Side-chain edits in a minibinder against a Streptomyces ANTAR domain protein

The target is an ANTAR domain-containing protein from Streptomyces.

Target sequence: MAEVAELRARNTQLGRALASRPVIDQARGMVMALAPCSSERAWDLLVDVSQRCNLKLRYVAAALVATTKGEVLPDQVQRELGRALRRLHTADRR

Starting binder sequence: SEAEFDRELEEVVRGHAEAVRAMGPARRREELEKLIKFYMAVHGRGPDNEELLERLLRIANRVLA

Folding the sequences together gives this model.
């Protein structure tokens, strides 16, 4: 019984570790949903926001994903994200 | 303006209509709520604005009809 519980706990922890990388992928998909663009452009947008805010990329991505559950964006992220989306929209027009 | 805010969401939903219509009704509702909450957040709208959320859901459902 204890051995089985320990194995399940280890598998859960491993799954969470592997899942932590998808938050950036989730945030890219969210950006692409609001402003149709390539996944590479969405990545560049998130990196730009991270750099302009001086925040880690995973933090920015997690903040975006959290909005789907009703959380607010930090003010500086909201401002830089808005600017970046407008630049992306303009750049994709021909 | 509120009209432009609503119209921009309408355009976003229209761009995904085919994919969203292919979802089952419960999945579609969940995905639309996620999208709309993100849209609201990007535009600085509070997540507790239930009236706005419901209005935007009505717009999205109209586009998908």
């Amino acid at each position: 019984m204890a051995e089985v519980a320990e194995l399940r706990a280890r598998n859960t922890q491993l799954g969470r570790a592997l899942a932590s990388r998808p938050v950036i992928d989730q945030a890219r998909g969210m950006v692409m949903a609001l402003a149709p663009c390539s996944s590479e452009r969405a990545w560049d947008l998130l990196v730009d926001v991270s750099q302009r805010c001086n925040l880690k990329l995973r933090y920015v991505a997690a903040a975006l994903v959290a909005t789907t559950k009703g959380e607010v964006l930090p003010d500086q992220v909201q401002r830089e994200l808005g600017r970046a989306l407008r630049r992306l929209h303009t750049a994709d027009r021909r | 303006s509120e009209a432009e805010f609503d119209r921009e969401l309408e355009e976003v939903v229209r761009g995904h209509a085919e994919a969203v219509r292919a979802m089952g009704p419960a999945r579609r509702r969940e995905e639309l709520e996620k999208l709309i909450k993100f849209y609201m957040a990007v535009h600085g709208r509070g997540p507790d604005n239930e009236e706005l959320l419901e209005r935007l859901l009505r717009i999205a459902n109209r586009v998908l009809a």

All structures and changes in binding described here are computed predictions, and none has been checked by experiment.

With the starting design as the parent, what does V42Y do in the binder's second helix?

Prediction: The mutant ranks far lower. In the parent, V42 rests against target L81 and L85, and its backbone hydrogen-bonds to target Q78. With tyrosine, the binder cannot be placed reliably on the target. The space beside these leucines probably suits a compact hydrophobic group and cannot take a large ring.

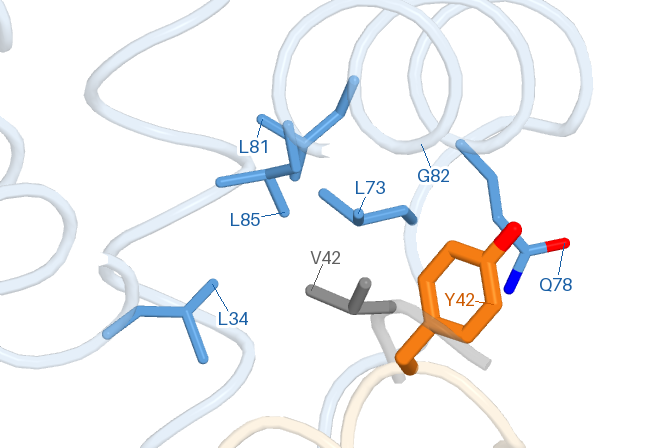
V42Y is shown with the old side chain in gray, the new one in orange, and target residues, including Q78, L81 and L85, in blue. Here and below, any dashes link polar atoms that lie close in one sampled model; the description keeps to bonds found in a majority of the models.

How does F38M, one turn earlier in that helix, compare with the parent?

Prediction: The modelled interaction gets much weaker. Binder F38 lies among target M30, L34, L64 and L81, whereas methionine reaches only M30 and L34. Binder K34 and K37 also lose target T68, and binder A41 loses target L73. A flexible chain, though hydrophobic, seems unable to fill this pocket and seat the helix as the ring does.

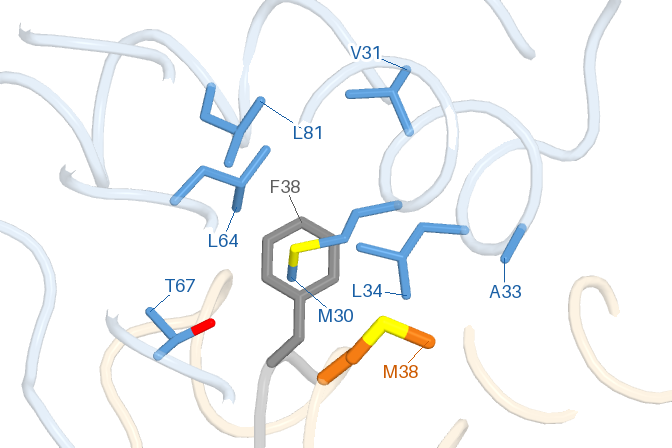
F38M is shown among target residues including M30, L34, L64 and L81.

What happens with F38H at the same position?

Prediction: This mutant is a far poorer predicted binder. No dependable pose emerges to replace the parent's hydrophobic packing. Histidine is aromatic, but it is smaller and more polar than phenylalanine, and a pocket of leucine and methionine offers its nitrogens little. Together, the two substitutions suggest a need for both bulk and a nonpolar surface.

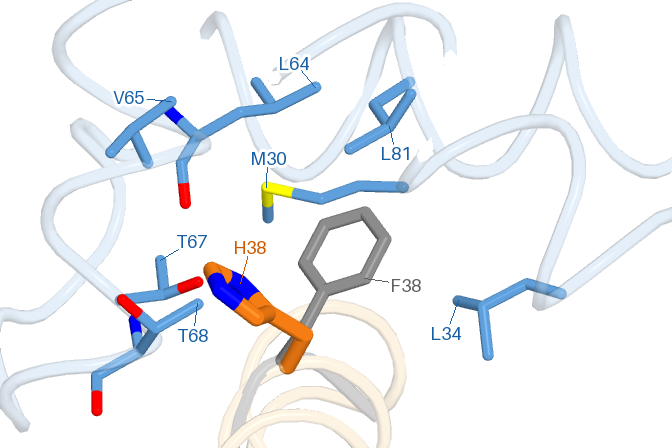
F38H is laid onto the parent's pose, near target M30, L34, L64 and L81.

How does a mutant fare with V12I in the first helix and H43K in the second?

Prediction: It ranks higher and becomes the parent. Binder I12 packs against target L34 as valine did, and binder K43, like the histidine, only grazes target Q78. The extra carbon of isoleucine may improve the fit against the leucine, but the contact partners are unchanged, and this comparison cannot assign the gain to either edit.

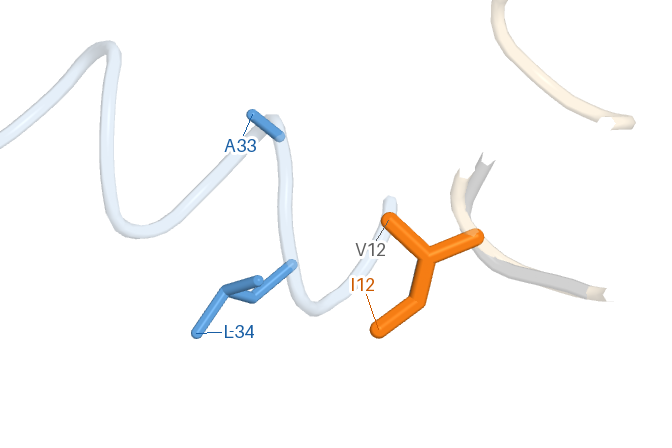
V12I is shown beside target A33 and L34.

What is the effect of K37S in the second helix of this new parent?

Prediction: The edit is predicted to weaken binding. Binder K37 lies against target T68, while serine makes only glancing contact with target T67 and T68. The long carbon chain of lysine probably provides a packing surface that serine is too short to supply. The parent keeps lysine.

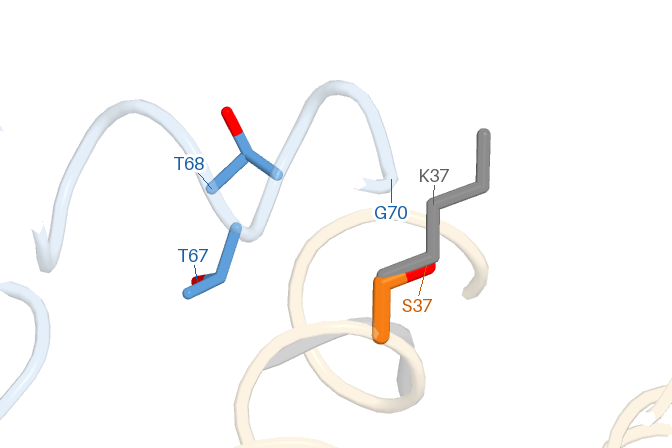
K37S is shown with target T67, T68 and G70.

Where does P47A, in the loop after the second helix, rank?

Prediction: It is far inferior by the score. Binder P47 sits against G70 and V72 in a target loop, and alanine holds no consistent contact with the target. The proline ring both offers a nonpolar surface and restricts the backbone, so the loss may reflect poorer packing, a looser binder loop, or both.

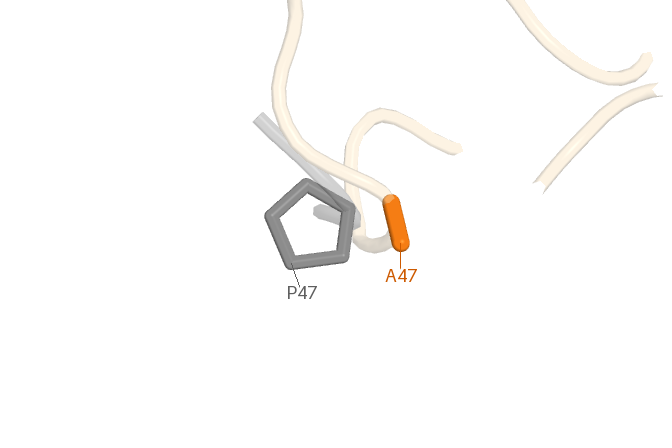
P47A is shown with the parent laid onto the mutant's pose.

What follows from K37R in the second helix?

Prediction: The modelled interaction gets stronger, and R37 is carried forward. Arginine packs against target T68 just as lysine did, so no new partner explains the gain. It keeps the positive charge and ends in a broader, flat group that may cover the threonine better. That reading fits the order seen here, with serine below lysine and lysine below arginine.

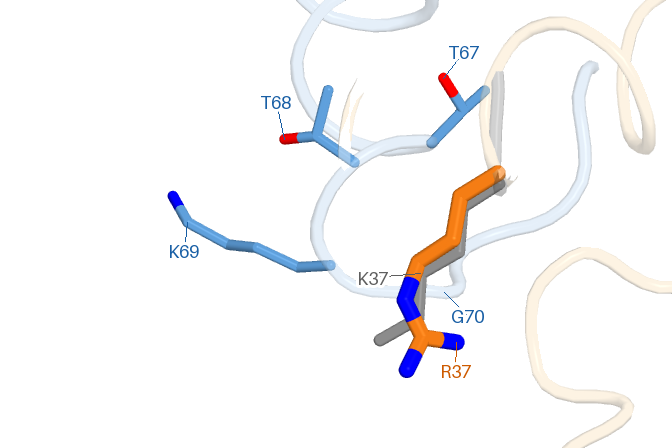
K37R is shown alongside target T67, T68, K69 and G70.

How does the design respond to A41G, also in the second helix?

Prediction: The mutant ranks far below the parent. Binder A41 nestles against target T67 and L73, and with glycine the complex has no trustworthy arrangement. Glycine removes the methyl group and tends to destabilize helices. Either effect could matter in the helix that supplies most of the interface.

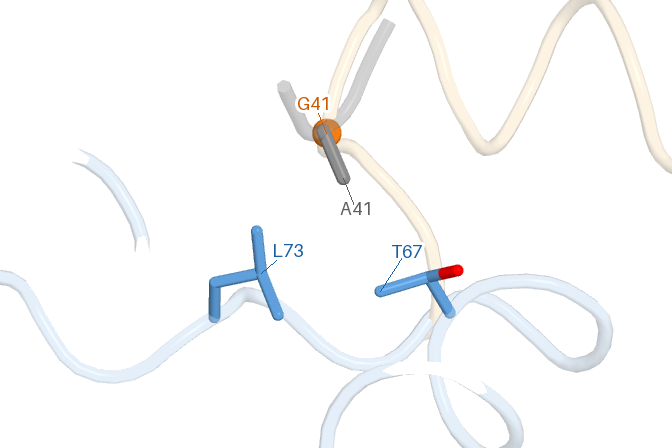
A41G is placed on the parent's pose, next to target T67 and L73.

What does V42M do at the next position along?

Prediction: It is predicted to weaken binding greatly. In the current parent, V42 touches target L34, L81 and L85 and keeps its backbone hydrogen bond to target Q78. Methionine leaves the binder's placement uncertain. Since tyrosine also fares badly, the likely problem is reach: both extend farther than valine, and hydrophobic character does not appear to compensate.

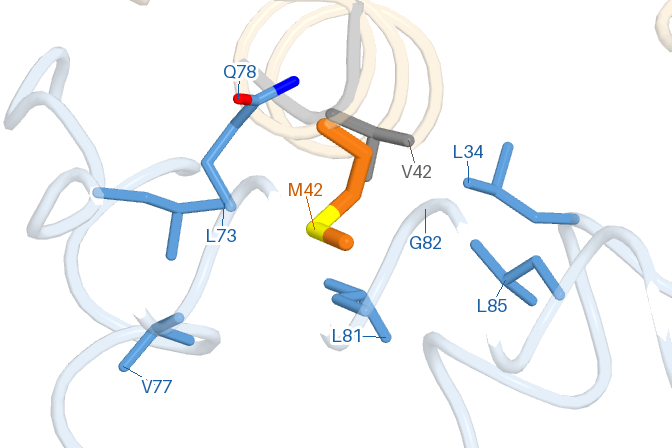
V42M is overlaid on the parent's pose, among target residues including L34, Q78, L81 and L85.

How does H16N, in the first helix, compare?

Prediction: The mutant is superior by the score and takes over as the parent. Like histidine, asparagine packs against target A33 and hydrogen-bonds to its backbone. Elsewhere, binder V42 loses its contact with target L81. The smaller amide may make the hydrogen bond with better geometry, but the contacts themselves do not account for the improvement.

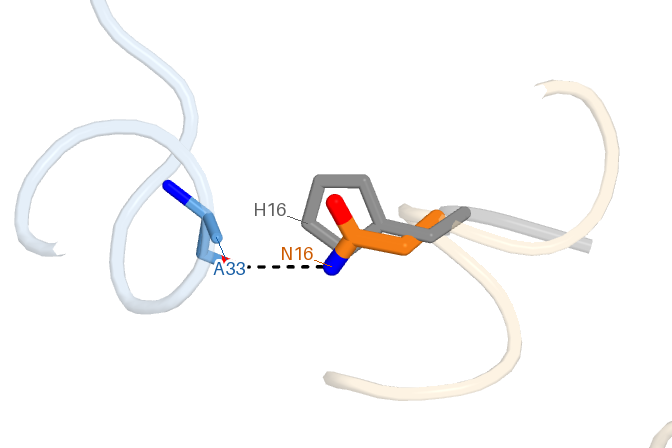
H16N is shown by target A33, with the parent laid onto the mutant's pose.

What is expected of Y39I in the second helix?

Prediction: This is a much poorer predicted binder. In the parent, Y39 only brushes target L34. Isoleucine packs against that leucine, but the binder shifts, and its L35 loses contact with target A33. The tyrosine may help maintain the binder's shape or orientation, which would make it more important than its light contact suggests.

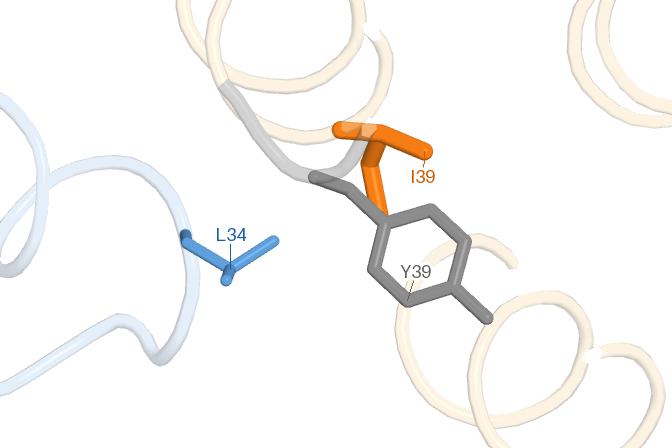
Y39I is shown near target L34, with the parent superimposed on the mutant's pose.

What happens when R37K and Y39E are made together in that helix?

Prediction: The pair ranks far lower. The parent has R37 against target T68 and Y39 at the edge of target L34, while the mutant has no reliable pose. R37K undoes an earlier gain, and Y39E puts a negative charge near a hydrophobic residue. Both could contribute, and their shares cannot be separated here.

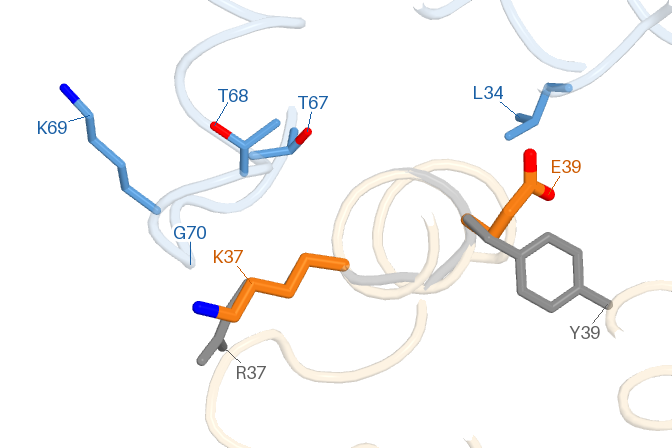
R37K and Y39E are laid onto the parent's pose, with target residues including L34, T67 and T68.

How does K43L, near the end of the second helix, fare?

Prediction: The modelled interaction gets weaker. Lysine and leucine each make only marginal contact with target Q78, but other contacts disappear: binder V42 with target L34, binder P47 with target E71, and binder D48 with target G70. Leucine apparently finds no useful hydrophobic partner and may disturb the helix end and the following loop.

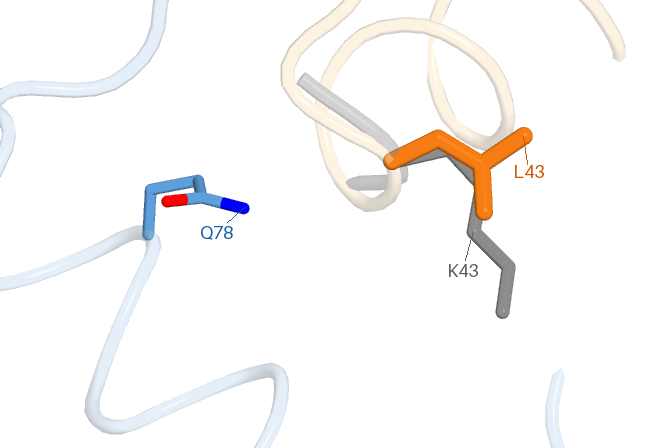
K43L is shown beside target Q78.

What about K43H, which restores the starting residue?

Prediction: The mutant ranks about level with the parent, which keeps K43. Histidine skims target Q78 much as lysine does, so either polar residue seems acceptable. This also suggests that V12I supplied the gain when it was paired with H43K, although the binder has since changed at other positions.

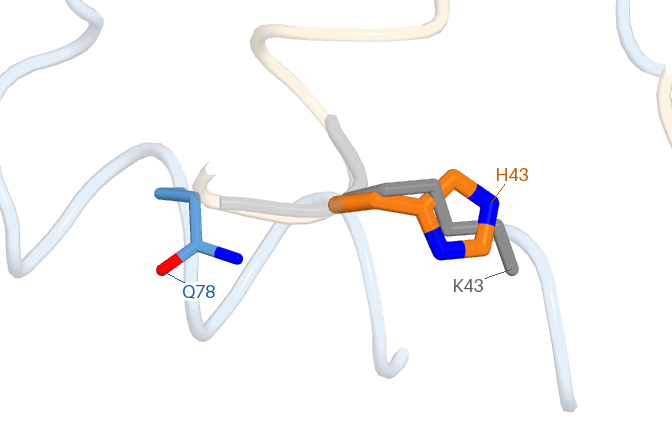
K43H is shown next to target Q78.

Where does the second-helix combination of R37I and Y39F rank?

Prediction: By the score, it is far inferior. Binder I37 scarcely reaches target T67 and T68, where arginine packed against T68. Binder F39 settles against target L34 more fully than tyrosine did, and binder V42 regains target L81. However, binder P47 and D48 lose target E71 and G70, respectively. The added hydrophobic contact seems not to repay the losses along the target loop, though neither edit can be blamed alone.

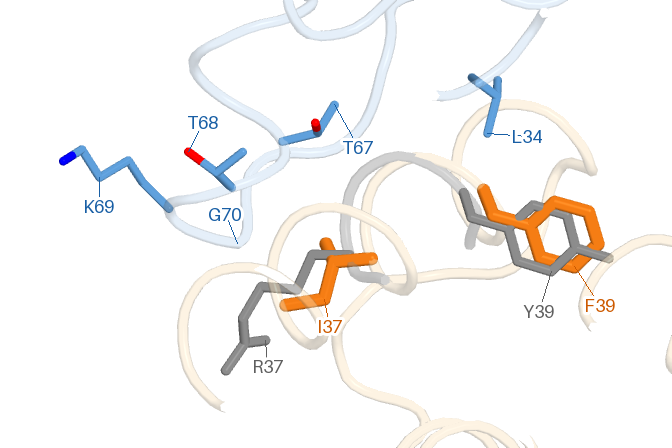
R37I and Y39F are shown with target residues including L34, T67, T68 and G70.

What does A41Q do in the second helix?

Prediction: The edit is predicted to weaken binding sharply. Glutamine keeps alanine's contacts with target T67 and L73, adds target V72, and hydrogen-bonds to the backbone of target E71 and L73. Binder F38 also gains target T67. Meanwhile, binder R37, P47 and D48 lose target T68, E71 and G70, respectively. The larger side chain may displace its neighbors, and its hydrogen bonds may only replace ones made with water. Taken with glycine, this points to a site sized for a methyl group.

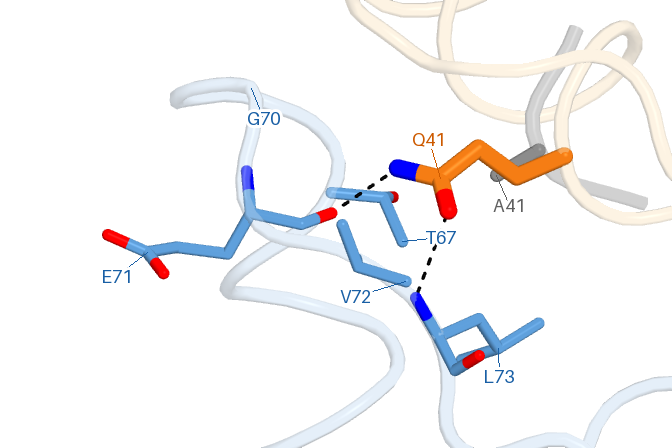
A41Q is shown with target T67, G70, E71, V72 and L73.

How does a mutant with N16G in the first helix and R37N in the second compare?

Prediction: It ranks much lower. In the parent, N16 hydrogen-bonds to the backbone of target A33 and R37 leans on target T68, but the mutant cannot be positioned with confidence. Glycine has no side chain to make that bond, and asparagine lacks the reach of arginine. Either is a plausible cause.

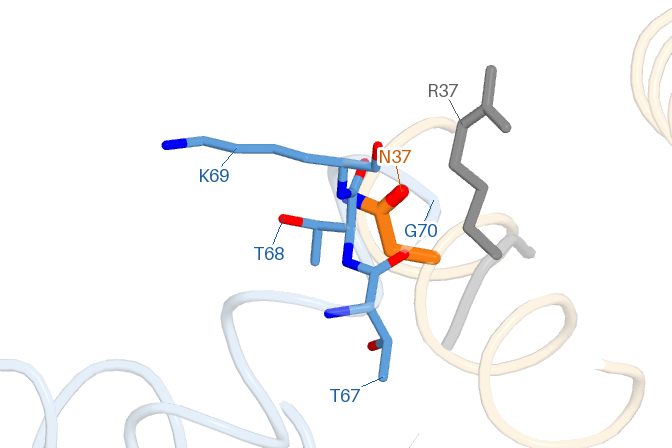
R37N is placed on the parent's pose, near target T67, T68, K69 and G70.

What is the effect of D48A in the loop after the second helix?

Prediction: Modelled binding is essentially unchanged, and the parent keeps D48. Alanine rests against target G70 as aspartate does. This contact therefore seems to rely on the backbone or the base of the side chain, with little need for the negative charge.

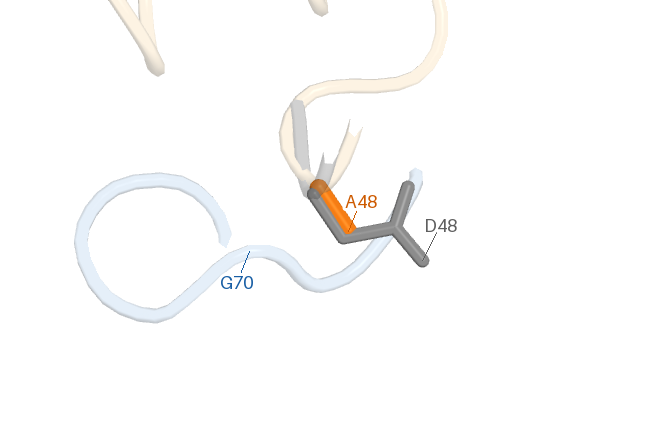
D48A is shown beside target G70.

The best design overall carries V12I, H16N, K37R and H43K. It ranks far higher than the starting design, and its interface is predicted with confidence.

Final binder sequence: SEAEFDRELEEIVRGNAEAVRAMGPARRREELEKLIRFYMAVKGRGPDNEELLERLLRIANRVLA

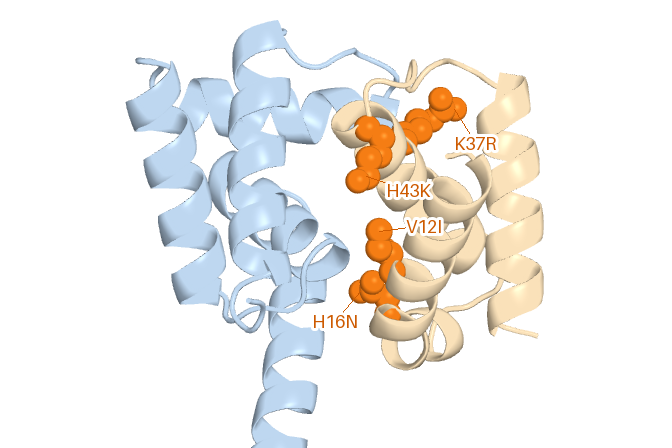
The whole final complex is shown with the target in pale blue, the binder in pale orange, and the side chains that differ from the start as orange spheres.

Against this target, the predictions favor a binder helix with closely fitted hydrophobic side chains. Binder position 38 calls for a large nonpolar ring among target M30, L34, L64 and L81. Position 41 suits alanine against target T67 and L73, and position 42 suits compact valine against target L34 and L85, with its backbone bonded to target Q78.

Around that center, they favor isoleucine at binder position 12 against target L34, asparagine at 16 for the backbone of target A33, a long arginine at 37 over target T68, and proline at 47 against the target loop from G70 to V72. Binder Y39 is best retained despite its light contact. Position 43 accepts lysine or histidine, and position 48 accepts aspartate or alanine.

The predictions argue against a smaller or more polar residue at binder position 38, longer side chains at 42, glycine or glutamine at 41, a short residue at 37, isoleucine at 39, leucine at 43 and alanine at 47. They also disfavor edits that add local contacts while the rest of the binder gives up its own.